The target is a voltage-gated potassium channel from Thalassobacillus, possibly just one domain of it.

Target sequence: MENHHIIIGWNKCSKQLIQKIRDNGKKEGIILIDDSLKFIPDELPKDVSFIKGNAYNPDVLVKADIKHAKIVMITSDPAKREEEADHQSIMFTVAAKAANPNVRVITEILTRKQAENAKRVGASTIIQSSELLGGLMYNTLNYHSAQKNKI

Starting nanobody, numbered sequentially along the chain: QVQLQESGGGLVQAGGSLRLSCAASGHTFSILMMGWFRQAPGKEREFVGAISRIGGTTSYADSVKDRFTISRDNAKNTVYLEMNNLKPEDTAVYYCAASRSIVDDGIEPEEVDYWGQGTQVTVSS

Co-folded model of the target and the binder:
Amino acid sequence: MENHHIIIGWNKCSKQLIQKIRDNGKKEGIILIDDSLKFIPDELPKDVSFIKGNAYNPDVLVKADIKHAKIVMITSDPAKREEEADHQSIMFTVAAKAANPNVRVITEILTRKQAENAKRVGASTIIQSSELLGGLMYNTLNYHSAQKNKI
Amino acid sequence: QVQLQESGGGLVQAGGSLRLSCAASGHTFSILMMGWFRQAPGKEREFVGAISRIGGTTSYADSVKDRFTISRDNAKNTVYLEMNNLKPEDTAVYYCAASRSIVDDGIEPEEVDYWGQGTQVTVSS
Repeated sequence: MENHHIIIGWNKCSKQLIQKIRDNGKKEGIILIDDSLKFIPDELPKDVSFIKGNAYNPDVLVKADIKHAKIVMITSDPAKREEEADHQSIMFTVAAKAANPNVRVITEILTRKQAENAKRVGASTIIQSSELLGGLMYNTLNYHSAQKNKI
Repeated sequence: QVQLQESGGGLVQAGGSLRLSCAASGHTFSILMMGWFRQAPGKEREFVGAISRIGGTTSYADSVKDRFTISRDNAKNTVYLEMNNLKPEDTAVYYCAASRSIVDDGIEPEEVDYWGQGTQVTVSS
């Protein structure tokens, strides 16, 4: 009996995420939920299933069998302004936790303001993607905080 | 890649029963929507029924409703078609079908990602 992964949103982030899951030999089923596409994306790997729908709709989550899902991974919609994207991701978090209170939810959040709200509604892990990217770019300056006597 | 192999077809008298099986190979069977189609000689391939990945939601063509039952066993990667009260009109090649698109109201032929080879069911008068 396999516990499957649910990924919300088709975008470059979720495409790379799916590739990485498979590159690491993970065989769990993956279900992609996306509301922006009419049909299954051509680039979606053949071992990934697709549901067109709004992940906020309980019927969509039932089709995805969220009660037996291992994890729900919510990516931000790159077509939305960041405030709208964060509102949507928070509502997806609420819907997932309402449908399965025990499911682990990873939620991408773009603004610091909404990260606490995602936590309050039950996100197990919050990925503040803009903050992480900024931190990574900063670190390419050869950050040497542990080396301050060398300056 | 998923490969589908049907079995259980054969000759049966009208009013009789058959059980078809479709074994799937490859990974991720449990995330696929599974179904059955049939094609009588000289006719189009037609939808028979489908079952959701969780096994709780089924849909059937009107012509087979209440006589046919679809079930699935995800541990065995197998979908079944239990056919009861068979009629000569049910004579066809029966095809197992799998779709990565999960929908509520059956599978359109265009949505099928994987087809089985087919198994002949013949219902005699």

All structures and binding outcomes here are computed predictions, not measurements.

## Trial 1: position 32

Changing L to V at binder position 32, in CDR1, greatly improves predicted binding. The starting design has no reliable placement on the target, whereas the variant settles with V32 just grazing target S49 and F50. So light a contact hardly explains the gain, but perhaps the shorter side chain lets the binder approach this strand. The variant becomes the reference.

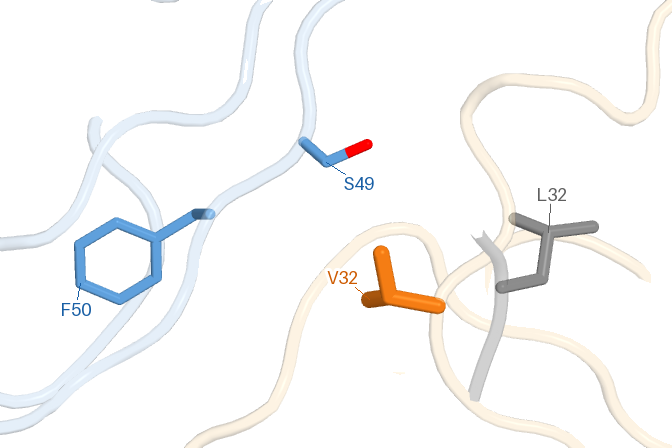
L to V at 32 near target S49 and F50, with the old binder overlaid on the new pose, the old side chain gray, the new one orange and target residues blue. In every panel, a dashed line is a polar contact in that particular model; the description keeps to bonds found in a majority of the models.

## Trial 2: positions 52 and 101

S to R at position 52 with S to D at position 101 is expected to weaken binding severely. In the reference, S52 in CDR2 brushes target K63, and S101 in CDR3 rests against target I40 and F50. The variant loses any reliable pose. R52 could repel the lysine, or D101 could put charge against a hydrophobic patch, but the trial cannot separate these. Neither is kept.

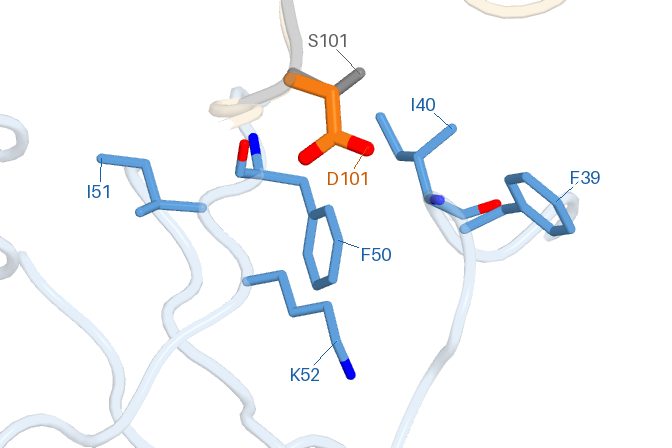
S to D at 101, overlaid on the reference pose, with target F39, I40, F50, I51 and K52.

## Trial 3: position 110

Grafting E to R at position 110 onto the reference leaves its predicted grip about the same. This CDR3 glutamate has no persistent partner. The arginine reaches target F39, while binder F29 loses contact with target G29. The charge here seems to matter little, and E110 stays.

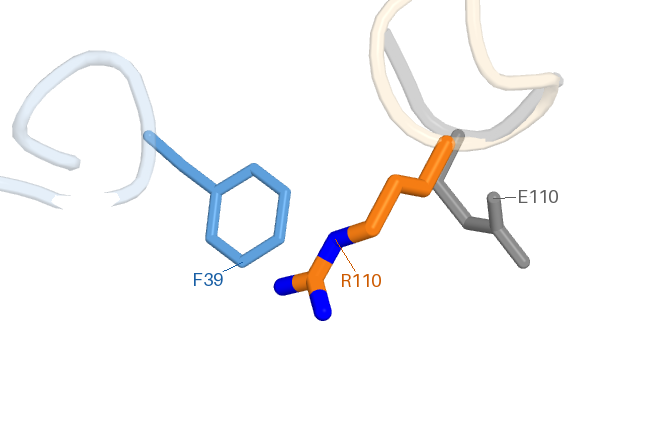
E to R at 110, with target F39.

## Trial 4: positions 54 and 57

In the model, I to L at position 54 with T to F at position 57 appears neutral. Both are in CDR2. L54 keeps target D65 but trades V62 for M1, and F57 lies against target K63, which threonine only skims. Binder V103 and E111 gain target K52 and F39, respectively, while F29 again loses G29. The rearrangement brings no net benefit, so the reference stands.

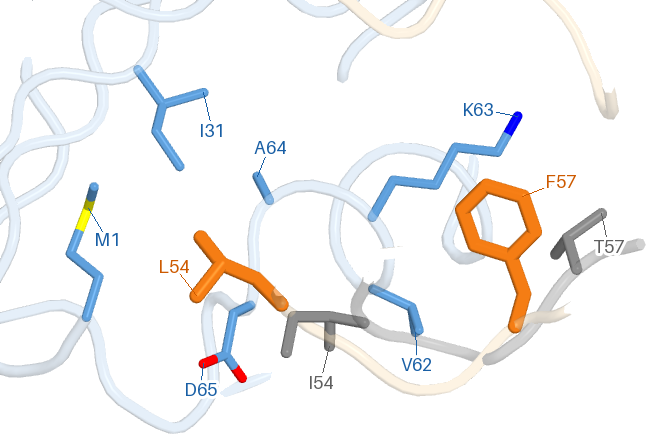
I to L at 54 and T to F at 57, with target M1, I31 and V62 through D65.

## Trial 5: position 30

Next is S to I at position 30, and the prediction is stronger binding. Both residues lean on target D47 and make a backbone hydrogen bond to target S49. With the partners unchanged, isoleucine may simply bury more surface, or its branched side chain may steady CDR1. I30 joins V32 in the reference.

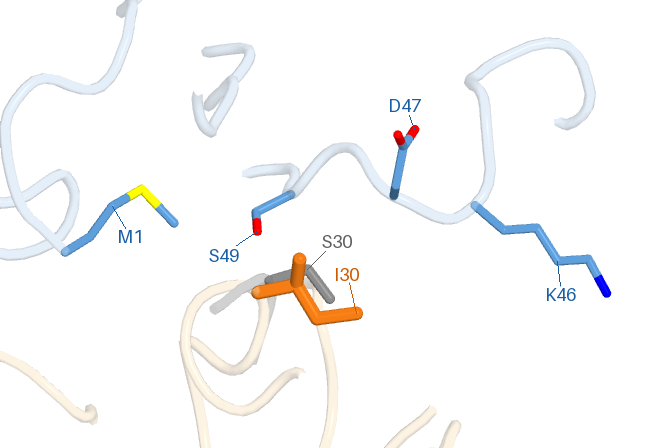
S to I at 30, with target M1, K46, D47 and S49.

## Trial 6: positions 53 and 57

The effect of R to T at position 53 with T to S at position 57 is to reduce predicted binding. Neither residue at 53 holds a lasting contact, and S57 skims target K63 as threonine does. Elsewhere, binder D105 loses its salt bridge to K63. That may contribute, though it cannot be assigned to either substitution. Both are dropped.

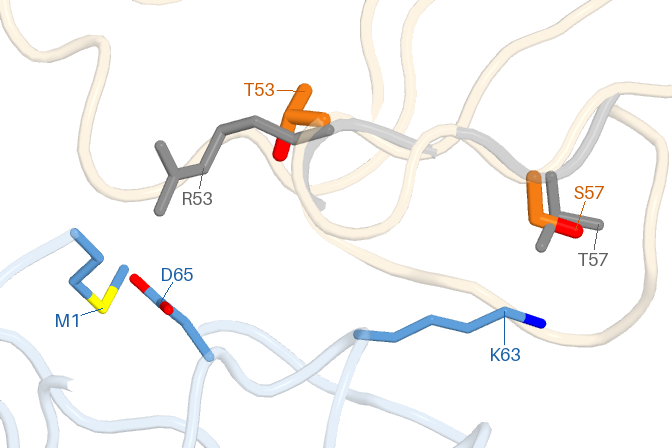
T to S at 57 and R to T at 53, with target M1, K63 and D65.

## Trial 7: positions 30 and 53

I to G at position 30 with R to L at position 53 is expected to weaken binding greatly. Glycine keeps the backbone bond to target S49 but gives up D47, and L53, like arginine, has no stable partner. Binder F29 picks up target K27, E28 and D47, while I54 leaves V62 and S101 leaves I40 and F50. All three loops are affected, suggesting a shifted pose to which either substitution could contribute. The reference stays.

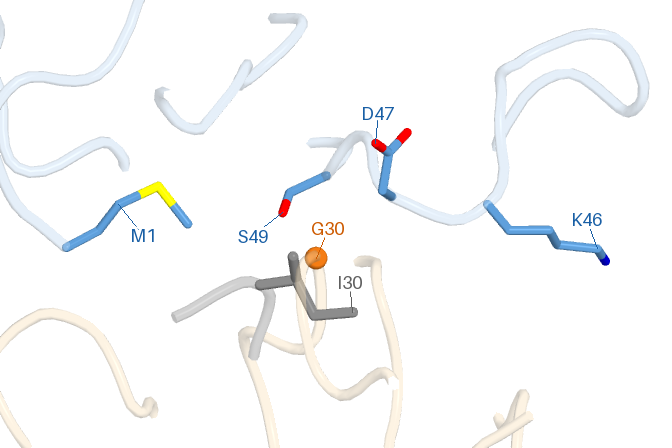
I to G at 30, with target M1, K46, D47 and S49.

## Trial 8: positions 30 and 54

Introducing I to R at position 30 and I to V at position 54 loosens the predicted grip. R30 retains the contacts with target D47 and S49, but forms no salt bridge to the aspartate. I54 spans target V62, K63 and D65, and the shorter valine misses K63. Either substitution could be responsible, and neither is kept.

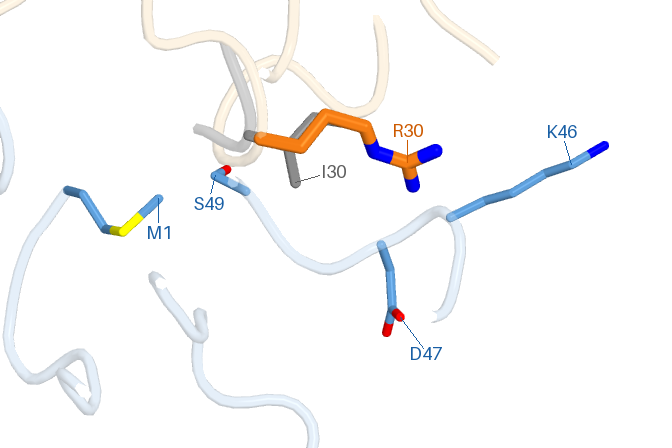
I to R at 30, with target M1, K46, D47 and S49.

## Trial 9: position 101

S to N at position 101 appears to compromise modelled binding badly. Asparagine meets the same target residues as serine, I40 and F50, so the contacts alone do not explain the loss. A larger polar group probably fits poorly against this hydrophobic pair, which would also agree with the D101 variant in trial 2. S101 stays.

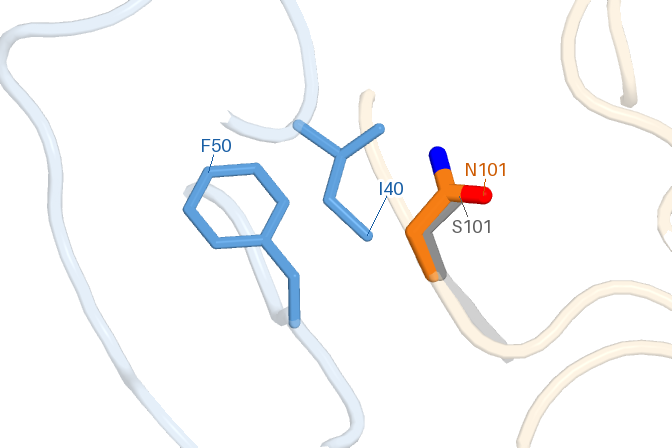
S to N at 101, with target I40 and F50.

## Trial 10: position 54

For I to S at position 54, the predicted result is weaker binding. Serine stays against target V62 and hydrogen-bonds to its backbone, but loses K63 and D65. Binder I30 also moves from target D47 to M1 and H4, leaving D47 to binder F29. Here the new hydrogen bond apparently does not repay the lost packing, and the reference keeps I54.

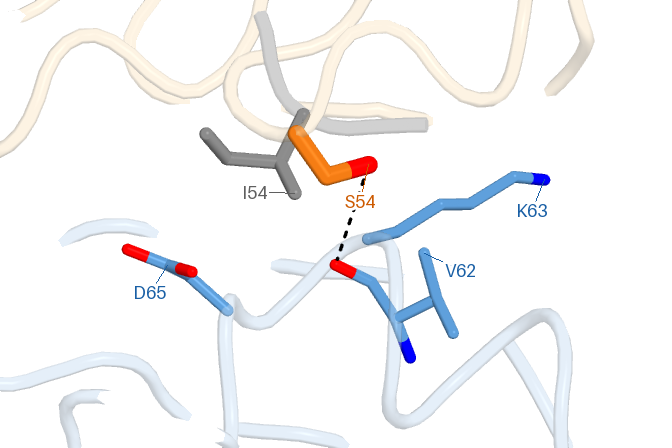
I to S at 54, with target V62, K63 and D65.

## Trial 11: position 57

Changing T to W at position 57 sharply reduces predicted binding. Tryptophan makes fuller contact with target K63, and binder F29 gains D47 while R100 gains a hydrogen bond to the backbone of target K46. However, I54 comes away from target V62. Since phenylalanine is tolerated alongside L54 in trial 4, the larger ring may crowd CDR2, at least with I54 present. T57 remains.

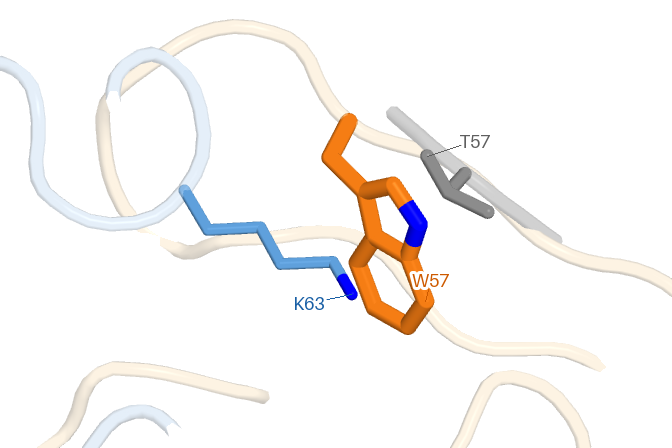
T to W at 57, with target K63.

## Trial 12: position 100

R to V at position 100 is expected to weaken binding drastically. This CDR3 arginine lies along target I40 and K46 and hydrogen-bonds to the backbone of P45 and V48. Valine preserves only the main-chain pairing with target F50. It has neither the reach nor the side-chain donors to engage that loop, which probably explains the loss. R100 is retained.

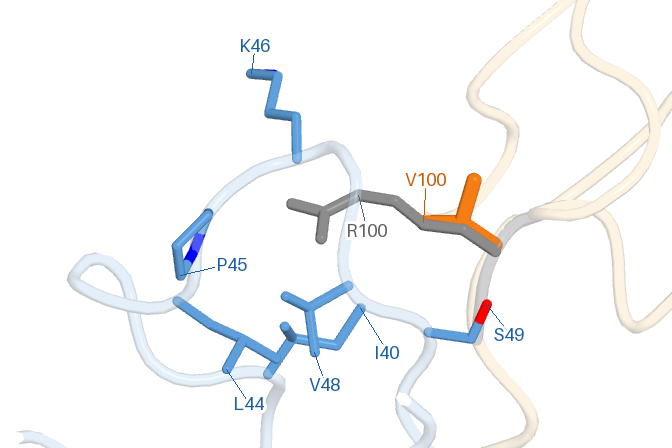
R to V at 100, with target I40, L44, P45, K46, V48 and S49.

## Trial 13: positions 29 and 53

Adding F to S at position 29 and R to V at position 53 leaves the predicted grip essentially unchanged. F29 covers target M1 and G29, whereas serine only brushes M1. V53 finds no steady partner, and binder S52 settles closer to target K63. Unless the effects cancel, neither the ring nor the arginine is essential. The reference is unchanged.

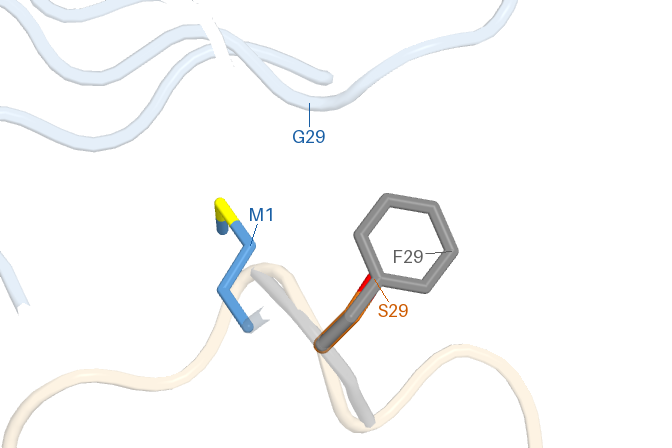
F to S at 29, with target M1 and G29.

## Trial 14: position 53

In the model, R to G at position 53 appears to damage binding severely. Neither residue has a persistent target contact, but the neighbouring I54 loses target V62. Because valine is tolerated in trial 13, the likelier cause is glycine loosening CDR2 rather than the loss of charge. R53 stays.

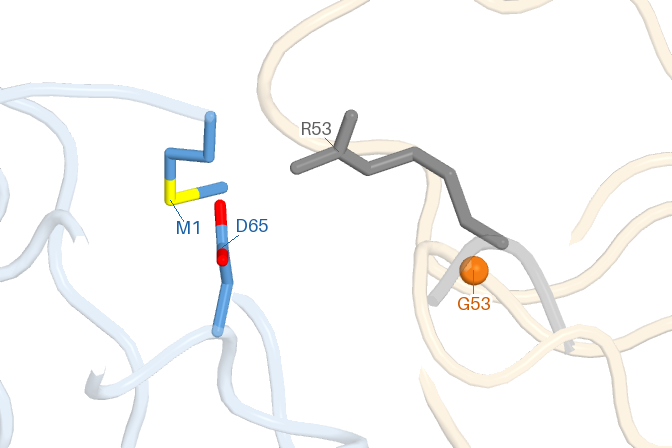
R to G at 53, with target M1 and D65.

## Trial 15: positions 52 and 54

With S to V at position 52 and I to S at position 54, the prediction is improved binding. V52 sits against target K63, which serine only grazes. S54 hydrogen-bonds to the backbone of target V62, as in trial 10, but now also contacts K63 and D65. The gain comes despite losing the salt bridge from binder D105 to K63.

S54 alone is unfavorable, so adding V52 makes the difference, perhaps by supplying nonpolar contact with the lysine's aliphatic stem. V52 is not tested alone. Both substitutions are kept.

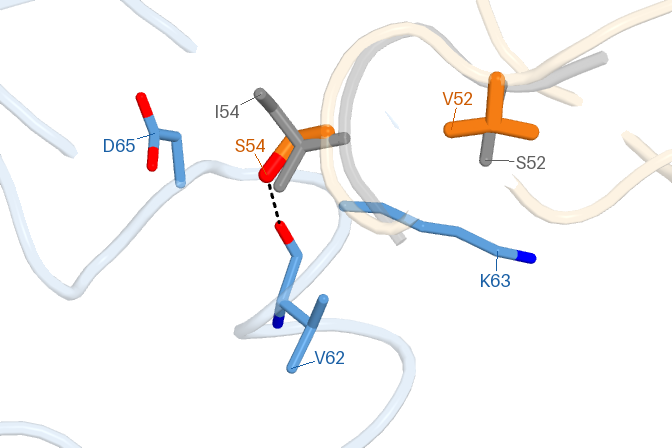
I to S at 54 and S to V at 52, with target V62, K63 and D65.

## What the target wants

The best design carries I30, V32, V52 and S54. It has a confidently modelled interface and is predicted to bind far better than the start.

Final sequence: QVQLQESGGGLVQAGGSLRLSCAASGHTFIIVMMGWFRQAPGKEREFVGAIVRSGGTTSYADSVKDRFTISRDNAKNTVYLEMNNLKPEDTAVYYCAASRSIVDDGIEPEEVDYWGQGTQVTVSS

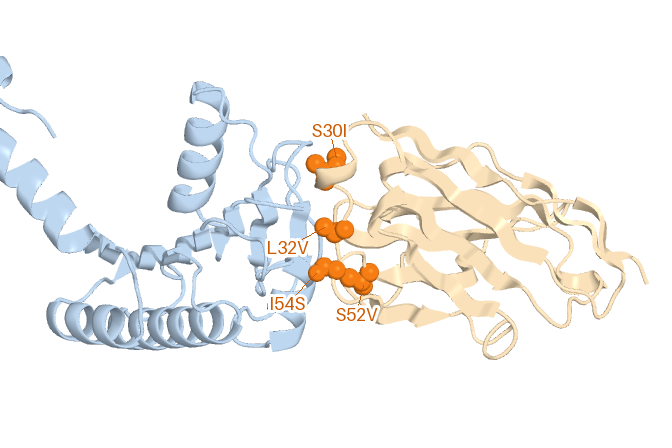
The final complex, with the target pale blue, the binder pale orange and side chains that differ from the start as orange spheres.

The predictions favor a binder that pairs its backbone with the target strand from S49 to K52. Binder I30 bonds to S49, R100 to F50, and I102 to F50 and K52, with I102 also resting against target I51 and K63. Position 100 favors arginine's long, hydrogen-bonding side chain, despite the like charge of target K46 nearby. Position 101 favors a small serine against target I40 and F50.

In CDR1, the predictions favor a branched hydrophobic residue at 30, beside target D47, and valine over leucine at 32. F29 contacts the target but seems replaceable. In CDR2, they favor valine at 52 against target K63, paired with serine at 54 bonding to the backbone of V62.

They argue against shortening R100 to valine, larger polar residues at 101, glycine at 53, tryptophan at 57, and serine at 54 without V52. Extra contacts from positions 57 and 110 bring no predicted gain in the variants tried.